Student: The target is a Cyanovirin-N domain-containing protein from Claviceps.

Target sequence: MHALSLLAILLPLAAADTHNWCSCQSWTSGQNAKWGVNQMLSYFVCSQDFKGVAKFDVNTNRCNGLNGYKIDGDTWNGHCKAAALGYFPITMDGYMDISGTPLKVDEAVGLCR

Starting antibody Fv, numbered sequentially along each chain: VH: QVQLQESGPGLVKPSETLSLTCTVSGFSIKYYLWHWVRQAPGKGLEWLGIIDHKGQAIYNTPFTSRLTISVDTSKNQFSLKLSSVTAADTAVYYCARTGMGYFDHWGQGTLVTVSS VL: EIVLTQSPDFQSVTPKEKVTITCRASQEIGGDLHWYQQKPDQSPKLLIKQAKTLESGIPSRFSGSGSGTDFTLTINSLEAEDAATYYCQQSDDTTVTFGQGTKLEIK

Here is the predicted structure of the unmutated complex.
């Protein structure tokens, strides 16, 4: 047993703990399924969980921290995964549209830098 | 049923530190954003600051030198300490929660009097 | 800092009449404005969120309108229980601000 190998396995992979911006990526099964940035999922998470400390930019699909606020990557990732089970689109005026059935995706993950 | 409840001393001497705790029940402090707001007798509402569950806080500018907001996720609580208080800090102190930018839940408020 | 200026500061109103309270923001805030009612010795209560959306459980006589810098809270037929102080609040910036309040009394 090699101590360095055990330490490398036991240590979490290095990632920046806080970030200037985040997006949610999603995947849904079916023909031609692939991972991609999900605008509405990202916008929903930004508005529901970070309103006042971050702001969503619809042109870049990024939730940007405001006034020095840094987004915790693990927190963001957890919110993407939770909202994947049911989220609502945000209108261009910034309102949550609850008129329909919640949107769903099969998997989601946070992308932060 | 989400409930927020402020607790702490109702009387604080000038120059000392005002300390309050908000206990959240029926909802995890891990979600949403958590605030302190105060209201001096007969006056309007004054926002003090906001904190997330990781302890990252933003303070209203007049308070940046005297105010500390902290969070204890294991107790589902967040707290306020305001140092060097004067009579001007006499107010009802509210804890409150936002999602989508509006305050959808408030504590009952607790009056803190600063008096010799 | 975004300053919210309410008008009027105080209004004495006859029951059943229409009441209009305005809130003006010092800069463009889109629809990120919310309205609260506060009765004596009580916590504020959310009435209108995001300029125009009525909070669940709030009577339909309350409505909100506006976008950008000019916002209005309307009570179409005032009830005695509506005597309270009303505040607007913006969420477009990390520094939350409230209007100075509008006190409504019943004649």
């Amino acid at each position: 047993m090699h101590a360095l190998s055990l330490l490398a396995i036991l240590l979490p992979l290095a990632a920046a703990d806080t970030h200037n911006w985040c997006s949610c990526q999603s995947w849904t099964s079916g023909q031609n399924a692939k991972w991609g940035v999900n605008q509405m999922l990202s916008y929903f998470v930004c508005s529901q969980d970070f309103k006042g400390v971050a702001k969503f930019d619809v042109n870049t699909n990024r939730c940007n921290g405001l006034n020095g606020y840094k987004i915790d990557g693990d927190t963001w990732n957890g919110h993407c995964k939770a909202a994947a089970l049911g989220y609502f689109p945000i209108t261009m005026d910034g309102y949550m549209d609850i008129s329909g059935t919640p949107l769903k995706v099969d998997e989601a993950v946070g992308l932060c830098r | 049923q989400v409930q927020l409840q402020e607790s702490g001393p109702g009387l604080v001497k000038p120059s000392e530190t005002l300390s309050l705790t908000c206990t959240v029940s029926g909802f995890s402090i891990k979600y949403y954003l958590w605030h302190w707001v105060r209201q001096a007798p007969g006056k309007g509402l004054e926002w003090l600051g906001i904190i997330d569950h990781k302890g990252q806080a933003i303070y209203n500018t007049p308070f940046t030198s005297r105010l500390t907001i902290s969070v204890d996720t294991s107790k589902n609580q967040f707290s306020l300490k305001l140092s060097s208080v004067t009579a001007a800090d006499t107010a009802v102190y509210y804890c409150a929660r936002t999602g989508m930018g509006y305050f959808d839940h408030w504590g009952q408020g607790t009056l803190v009097t600063v008096s010799s | 800092e975004i300053v919210l200026t309410q008008s009027p500061d105080f209004q004495s109103v006859t029951p059943k009449e229409k009441v209009t309270i305005t809130c003006r923001a010092s800069q463009e805030i889109g629809g990120d404005l919310h309205w609260y009612q506060q009765k004596p010795d009580q916590s504020p209560k959310l009435l209108i969120k995001q300029a125009k959306t009525l909070e669940s459980g709030i009577p339909s006589r309350f409505s909100g309108s506006g976008s950008g810098t000019d916002f209005t809270l309307t009570i179409n037929s005032l009830e005695a229980e509506d005597a309270a102080t009303y505040y607007c609040q913006q969420s477009d910036d990390t520094t939350v601000t409230f209007g100075q309040g509008t006190k409504l009394e019943i004649k």

All structures and changes in binding here are predicted rather than measured.

Does heavy Leu33Tyr tend to improve or spoil binding?

Tutor: It is predicted to spoil it badly. This CDR-H1 leucine rests against target Phe50 and Val53, and with tyrosine no reliable pose emerges. The hydrophobic patch may lack room for a ring.

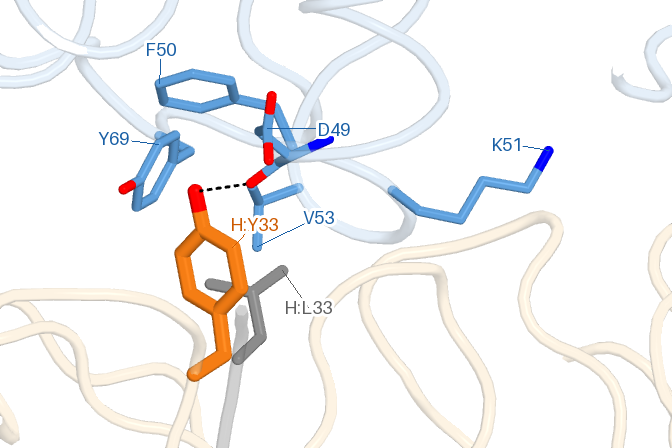
Heavy Leu33Tyr near target Phe50 and Val53, with the old side chain gray, the new one orange and target residues blue. These views use one predicted model apiece and draw its polar contacts as dashes; the text goes by what most predictions agree on, which may be fewer bonds.

Student: Would heavy Gly99Asp with light Asp93Glu be a step backward?

Tutor: Yes, predicted binding worsens. Heavy Gly99 only grazes target Gln48, as light Asp93 does target Gly52 and Asn67. The variant's placement is uncertain, and such faint contacts don't explain the loss.

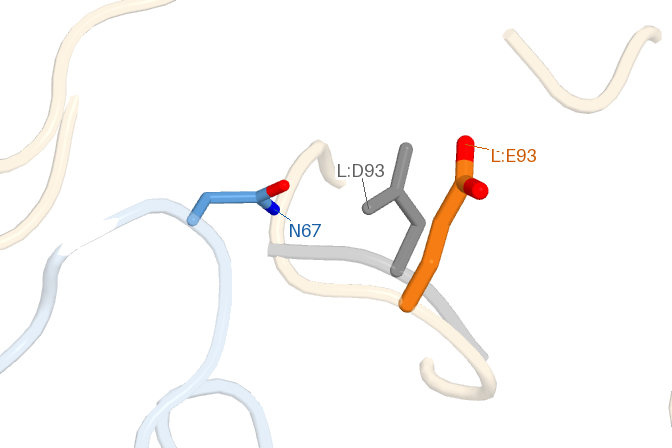
Light Asp93Glu beside target Asn67.

Student: Would heavy Gln56Asp with light Lys52Leu hurt the binder's grip?

Tutor: Yes, it is expected to weaken it greatly. Heavy Gln56 lies against target Tyr69 and Lys70, hydrogen-bonding to the latter's backbone, while light Lys52 meets target Tyr95. No dependable pose results. The shorter aspartate may miss that backbone, though either mutation could be responsible.

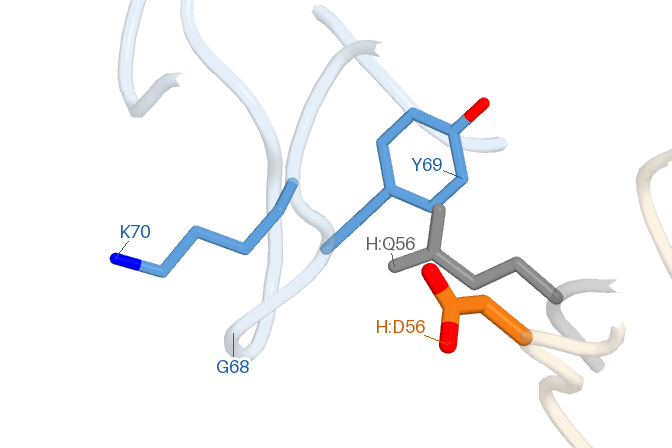
Heavy Gln56Asp beside target Tyr69 and Lys70.

Student: How would you rate heavy Leu33Phe with light Asp93Ser?

Tutor: Very harmful, by prediction, with no settled pose. A second aromatic replacement at heavy 33 fares poorly, suggesting crowding against target Phe50 and Val53, though the serine may contribute.

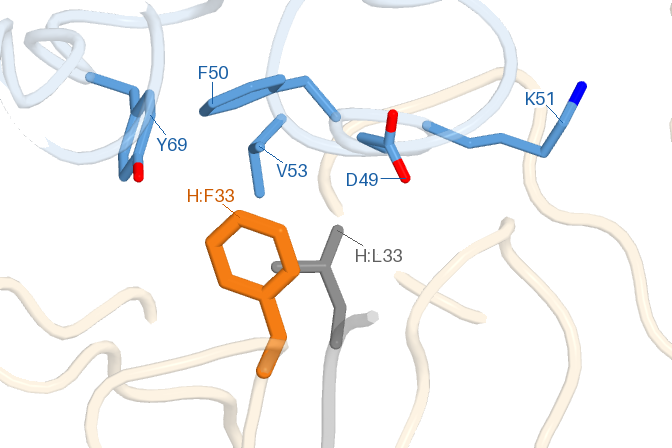
Heavy Leu33Phe near target Phe50 and Val53.

Student: True or false: with light Thr94Arg, the binder no longer binds as well as the parent sequence.

Tutor: True, it is predicted to bind far less well, so the starting design remains the parent sequence. This CDR-L3 threonine fits against target Leu66 and Asn67 and hydrogen-bonds to the asparagine. Arginine yields no trustworthy pose, perhaps being too long for a site that suits a small polar group.

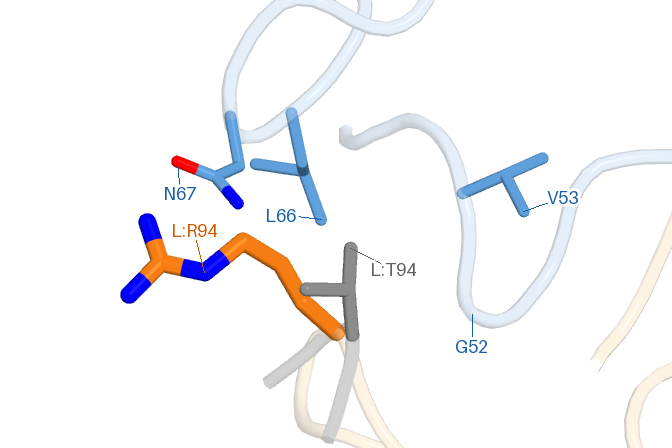
Light Thr94Arg near target Leu66 and Asn67.

Student: True or false: heavy His53Leu with light Gly31Asn would outperform the parent sequence.

Tutor: True, it is predicted to, and both mutations carry forward. Heavy 53 trades a hydrogen bond to target Thr75 for packing. Light 31, formerly just brushing target Tyr95, now hydrogen-bonds to the backbone of target Asp93. CDR-H1 also gains contacts with target Asp49, His79 and Ala82, while some packing elsewhere is lost. Neither mutation can take sole credit.

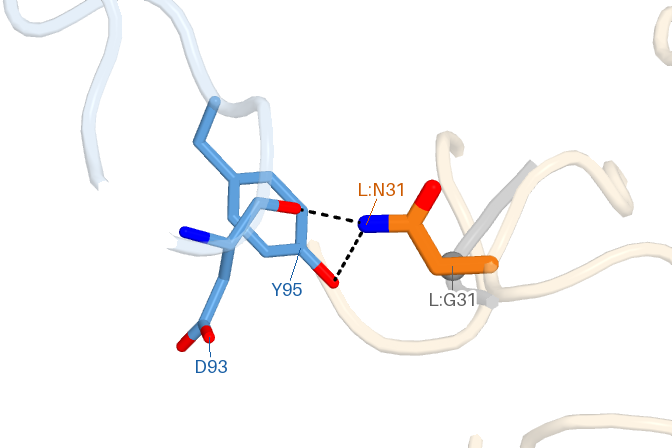
Light Gly31Asn near target Asp93 and Tyr95.

Student: Does heavy Ile58Trp with light Asn31Arg improve or spoil binding?

Tutor: It spoils modelled binding severely. Heavy 58 shifts from target Val53 to Tyr69, and light 31 swaps its hydrogen bond for a salt bridge with target Asp93. However, light Gln50 and Lys52 lose contacts with target Tyr95, and heavy Lys30 with target His79. The bulkier pair may displace its neighbours.

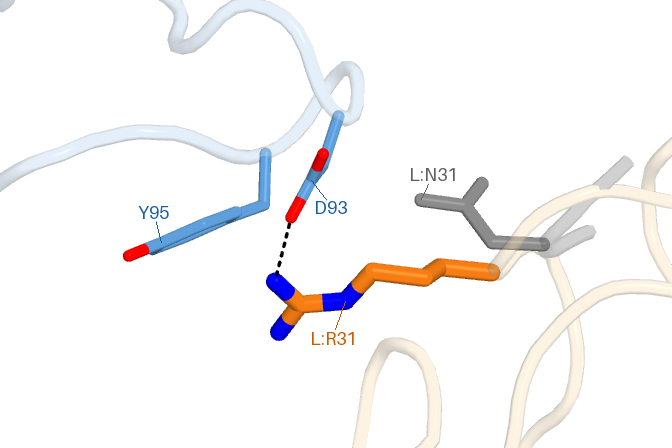
Light Asn31Arg near target Asp93 and Tyr95.

Student: Would heavy Met100Phe with light Gln50His be a step backward?

Tutor: No, a predicted step forward, and both are kept. Heavy Phe100 in CDR-H3 retains methionine's contacts with target Ser47 and Met96 and adds Phe44 and Gln48. Light His50 still leans on target Tyr95, though glutamine's hydrogen bonds disappear. Fuller packing by the phenyl ring may outweigh that loss, but the mutations aren't separated.

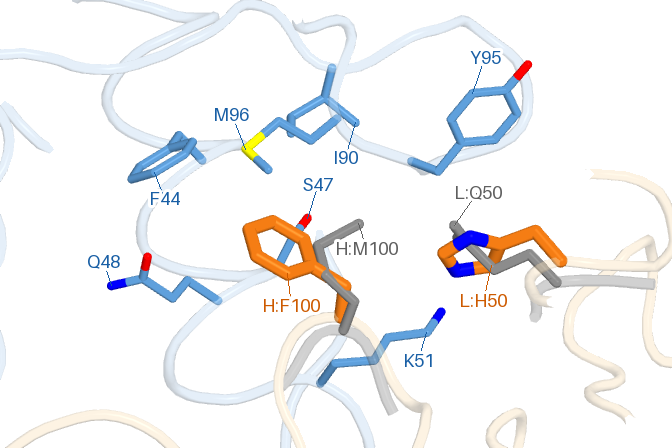
Heavy Met100Phe and light Gln50His with target Phe44, Ser47, Gln48, Tyr95 and Met96.

Student: Would heavy Tyr31Lys with heavy Gly101Trp hurt the grip?

Tutor: Yes, computed binding falls sharply, with no convincing pose. Heavy Tyr31 covers target His79 and Ala82, while heavy Gly101 skims target Lys51. Losing the ring's packing or crowding the glycine's space could each be costly.

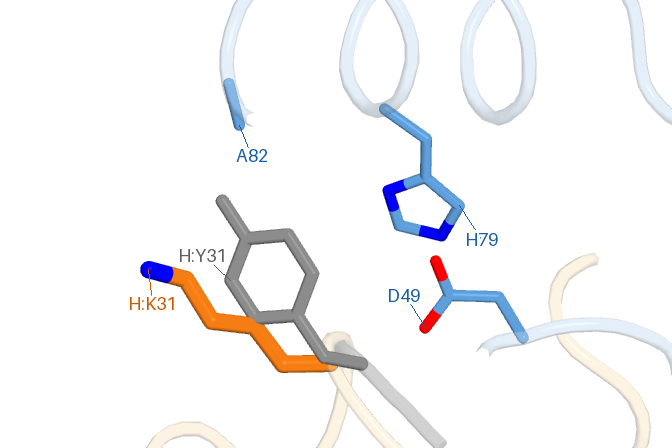
Heavy Tyr31Lys, overlaid on the parent's pose, near target His79 and Ala82.

Student: Rate heavy Lys30Asp with heavy Asp52Glu.

Tutor: Most likely very harmful, the predictions say. The backbone of heavy Lys30 hydrogen-bonds to target His79, and heavy Asp52 bonds to target Tyr69. The variant cannot be placed reliably; glutamate's extra length or the charge reversal might disturb those bonds.

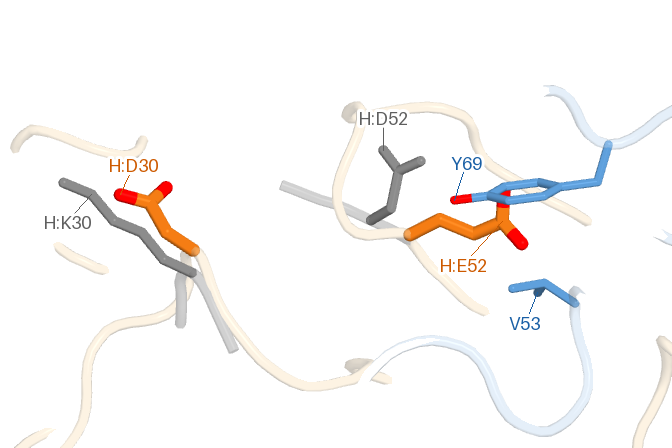
Heavy Asp52Glu and Lys30Asp, overlaid on the parent's pose, with target Val53 and Tyr69.

Student: True or false: with heavy Tyr32His and light Asp93Phe, binding falls below the parent sequence's.

Tutor: True, far below in the prediction. Heavy Tyr32 packs against target Gln48 and bonds through its backbone to target Asp49, while light Asp93 hydrogen-bonds to target Asn67 in this parent. A phenyl group cannot make that bond, but without a clear pose the cause stays open.

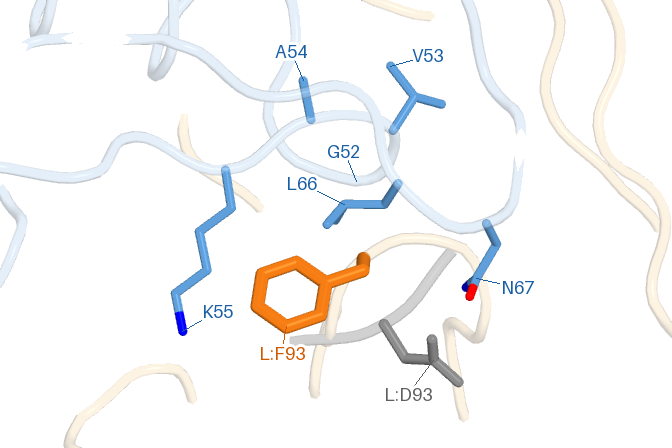
Light Asp93Phe near target Gly52, Lys55 and Asn67.

Student: True or false: heavy Leu53His with light Ser91His would outperform the parent sequence.

Tutor: True, it is expected to, and both stay. The restored heavy histidine both packs against and hydrogen-bonds to target Thr75. Light His91 settles on target Gly52, which serine hardly reaches, and light Asp92 gains a salt bridge to target Lys51. Either mutation may supply the benefit.

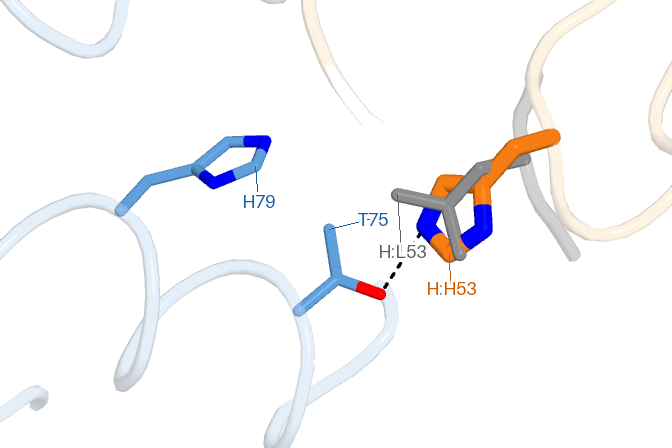
Heavy Leu53His near target Thr75 and His79.

Student: Does light Asp93Gln with light Thr94Asn improve or spoil binding?

Tutor: It is predicted to spoil it badly, leaving the pose unresolved. Light Asp93 now only grazes target Gly52, whereas light Thr94 holds target Leu66 and Asn67. Given the arginine result, losing threonine seems the likelier cause.

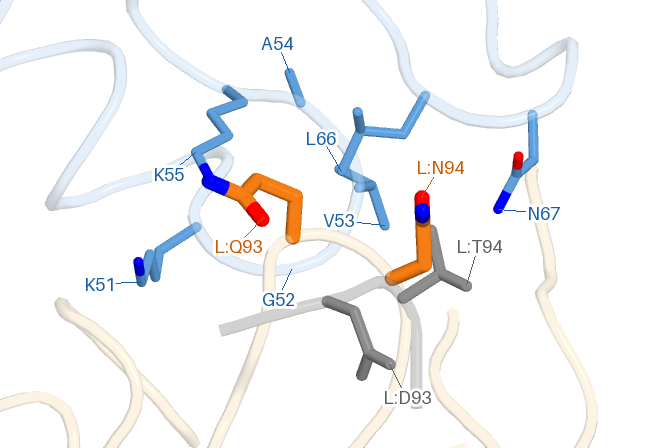
Light Thr94Asn and Asp93Gln, overlaid on the parent's pose, near target Gly52, Leu66 and Asn67.

Student: Would heavy Tyr32Glu with heavy Lys54Arg be a step backward?

Tutor: Yes, a large one in computed binding. Arginine adds a salt bridge to lysine's packing on target Asp72. But glutamate gives up tyrosine's contacts and puts negative charge beside target Asp49, and CDR-H1 loses contacts with target His79. Repulsion plausibly outweighs the new bridge.

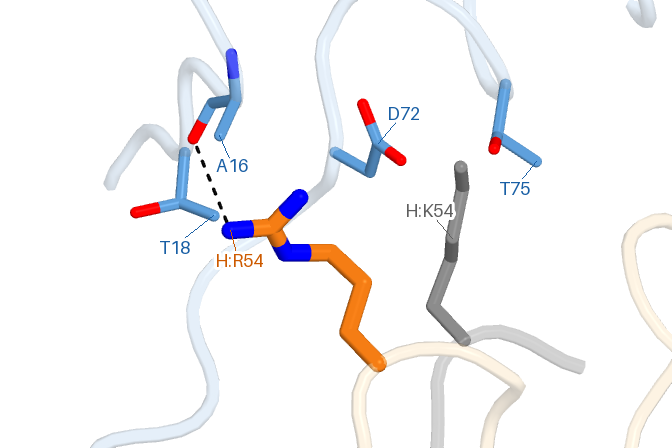
Heavy Lys54Arg near target Thr18 and Asp72.

Student: Would heavy Tyr32Gln with heavy Gln56Leu hurt the grip?

Tutor: Yes, the predicted grip is much weaker, with no credible pose. Leucine's side chain cannot hydrogen-bond to the backbone of target Lys70, and the ring against target Gln48 is gone. Both losses may matter.

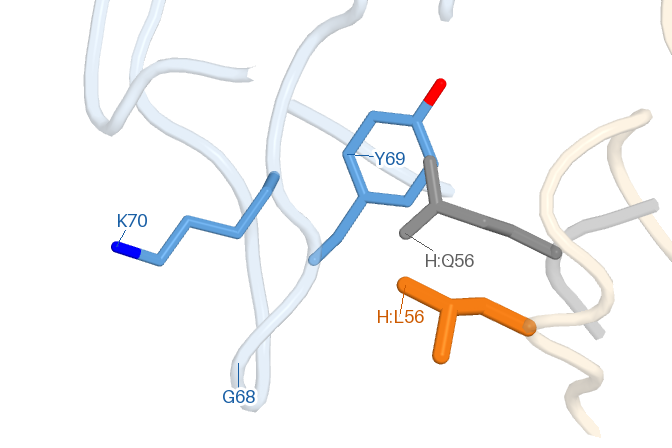
Heavy Gln56Leu beside target Tyr69 and Lys70.

Student: Rate light Thr53Val.

Tutor: Beneficial, by prediction, and it is kept. Threonine scarcely meets target Tyr95, whereas valine packs against it, and light Lys52 gains a salt bridge to target Asp93. Replacing a hydroxyl with a methyl probably suits the aromatic surface without adding much bulk.

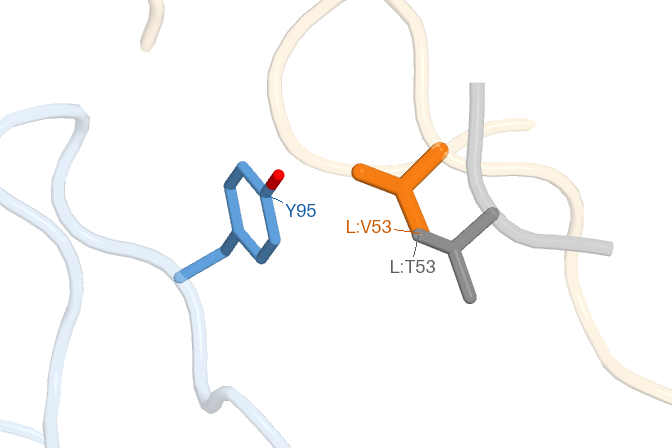
Light Thr53Val beside target Tyr95.

Student: True or false: with light Val53Thr and light Asp92Tyr, the binder no longer matches the parent sequence.

Tutor: True, it is modelled to bind far less well. The reversion undoes the previous step's gains, and tyrosine gives up salt bridges to target Lys51 and Lys55, hardly touching either. Losing that charge pairing probably deepens the drop.

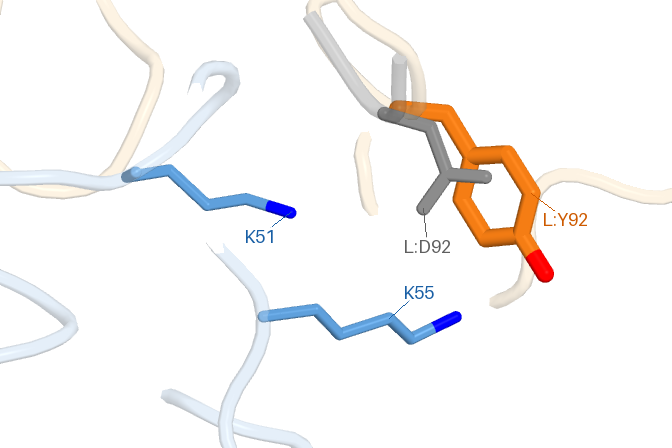
Light Asp92Tyr near target Lys51 and Lys55.

Student: Which design is best overall?

Tutor: The one carrying heavy Met100Phe and light Gly31Asn, Gln50His, Thr53Val and Ser91His, predicted to bind far better than the start.

Its sequence: VH: QVQLQESGPGLVKPSETLSLTCTVSGFSIKYYLWHWVRQAPGKGLEWLGIIDHKGQAIYNTPFTSRLTISVDTSKNQFSLKLSSVTAADTAVYYCARTGFGYFDHWGQGTLVTVSS VL: EIVLTQSPDFQSVTPKEKVTITCRASQEIGNDLHWYQQKPDQSPKLLIKHAKVLESGIPSRFSGSGSGTDFTLTINSLEAEDAATYYCQQHDDTTVTFGQGTKLEIK

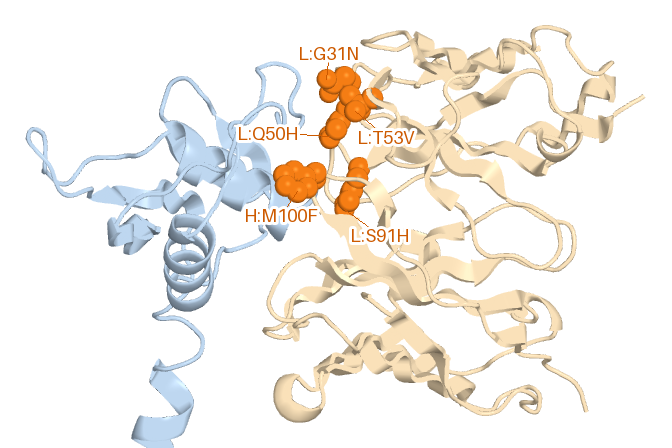
The final complex, with the target pale blue, the binder pale orange and side chains differing from the start as orange spheres.

Student: What does this target want from a binder?

Tutor: The predictions favor closely fitted packing: leucine at heavy 33 against target Phe50 and Val53, and valine at light 53 against target Tyr95. They also favor a small polar threonine at light 94 for target Asn67.

Less certainly, since the mutations come in pairs, they favor aromatic rings at heavy 31, 32 and 100, histidines at light 50 and 91, hydrogen-bonding side chains at heavy 52 and 56 and light 31, and aspartate at light 92 for target Lys51 and Lys55. They argue against rings at heavy 33, longer side chains at light 94, negative charge near target Asp49, and new salt bridges that come at the cost of surrounding contacts.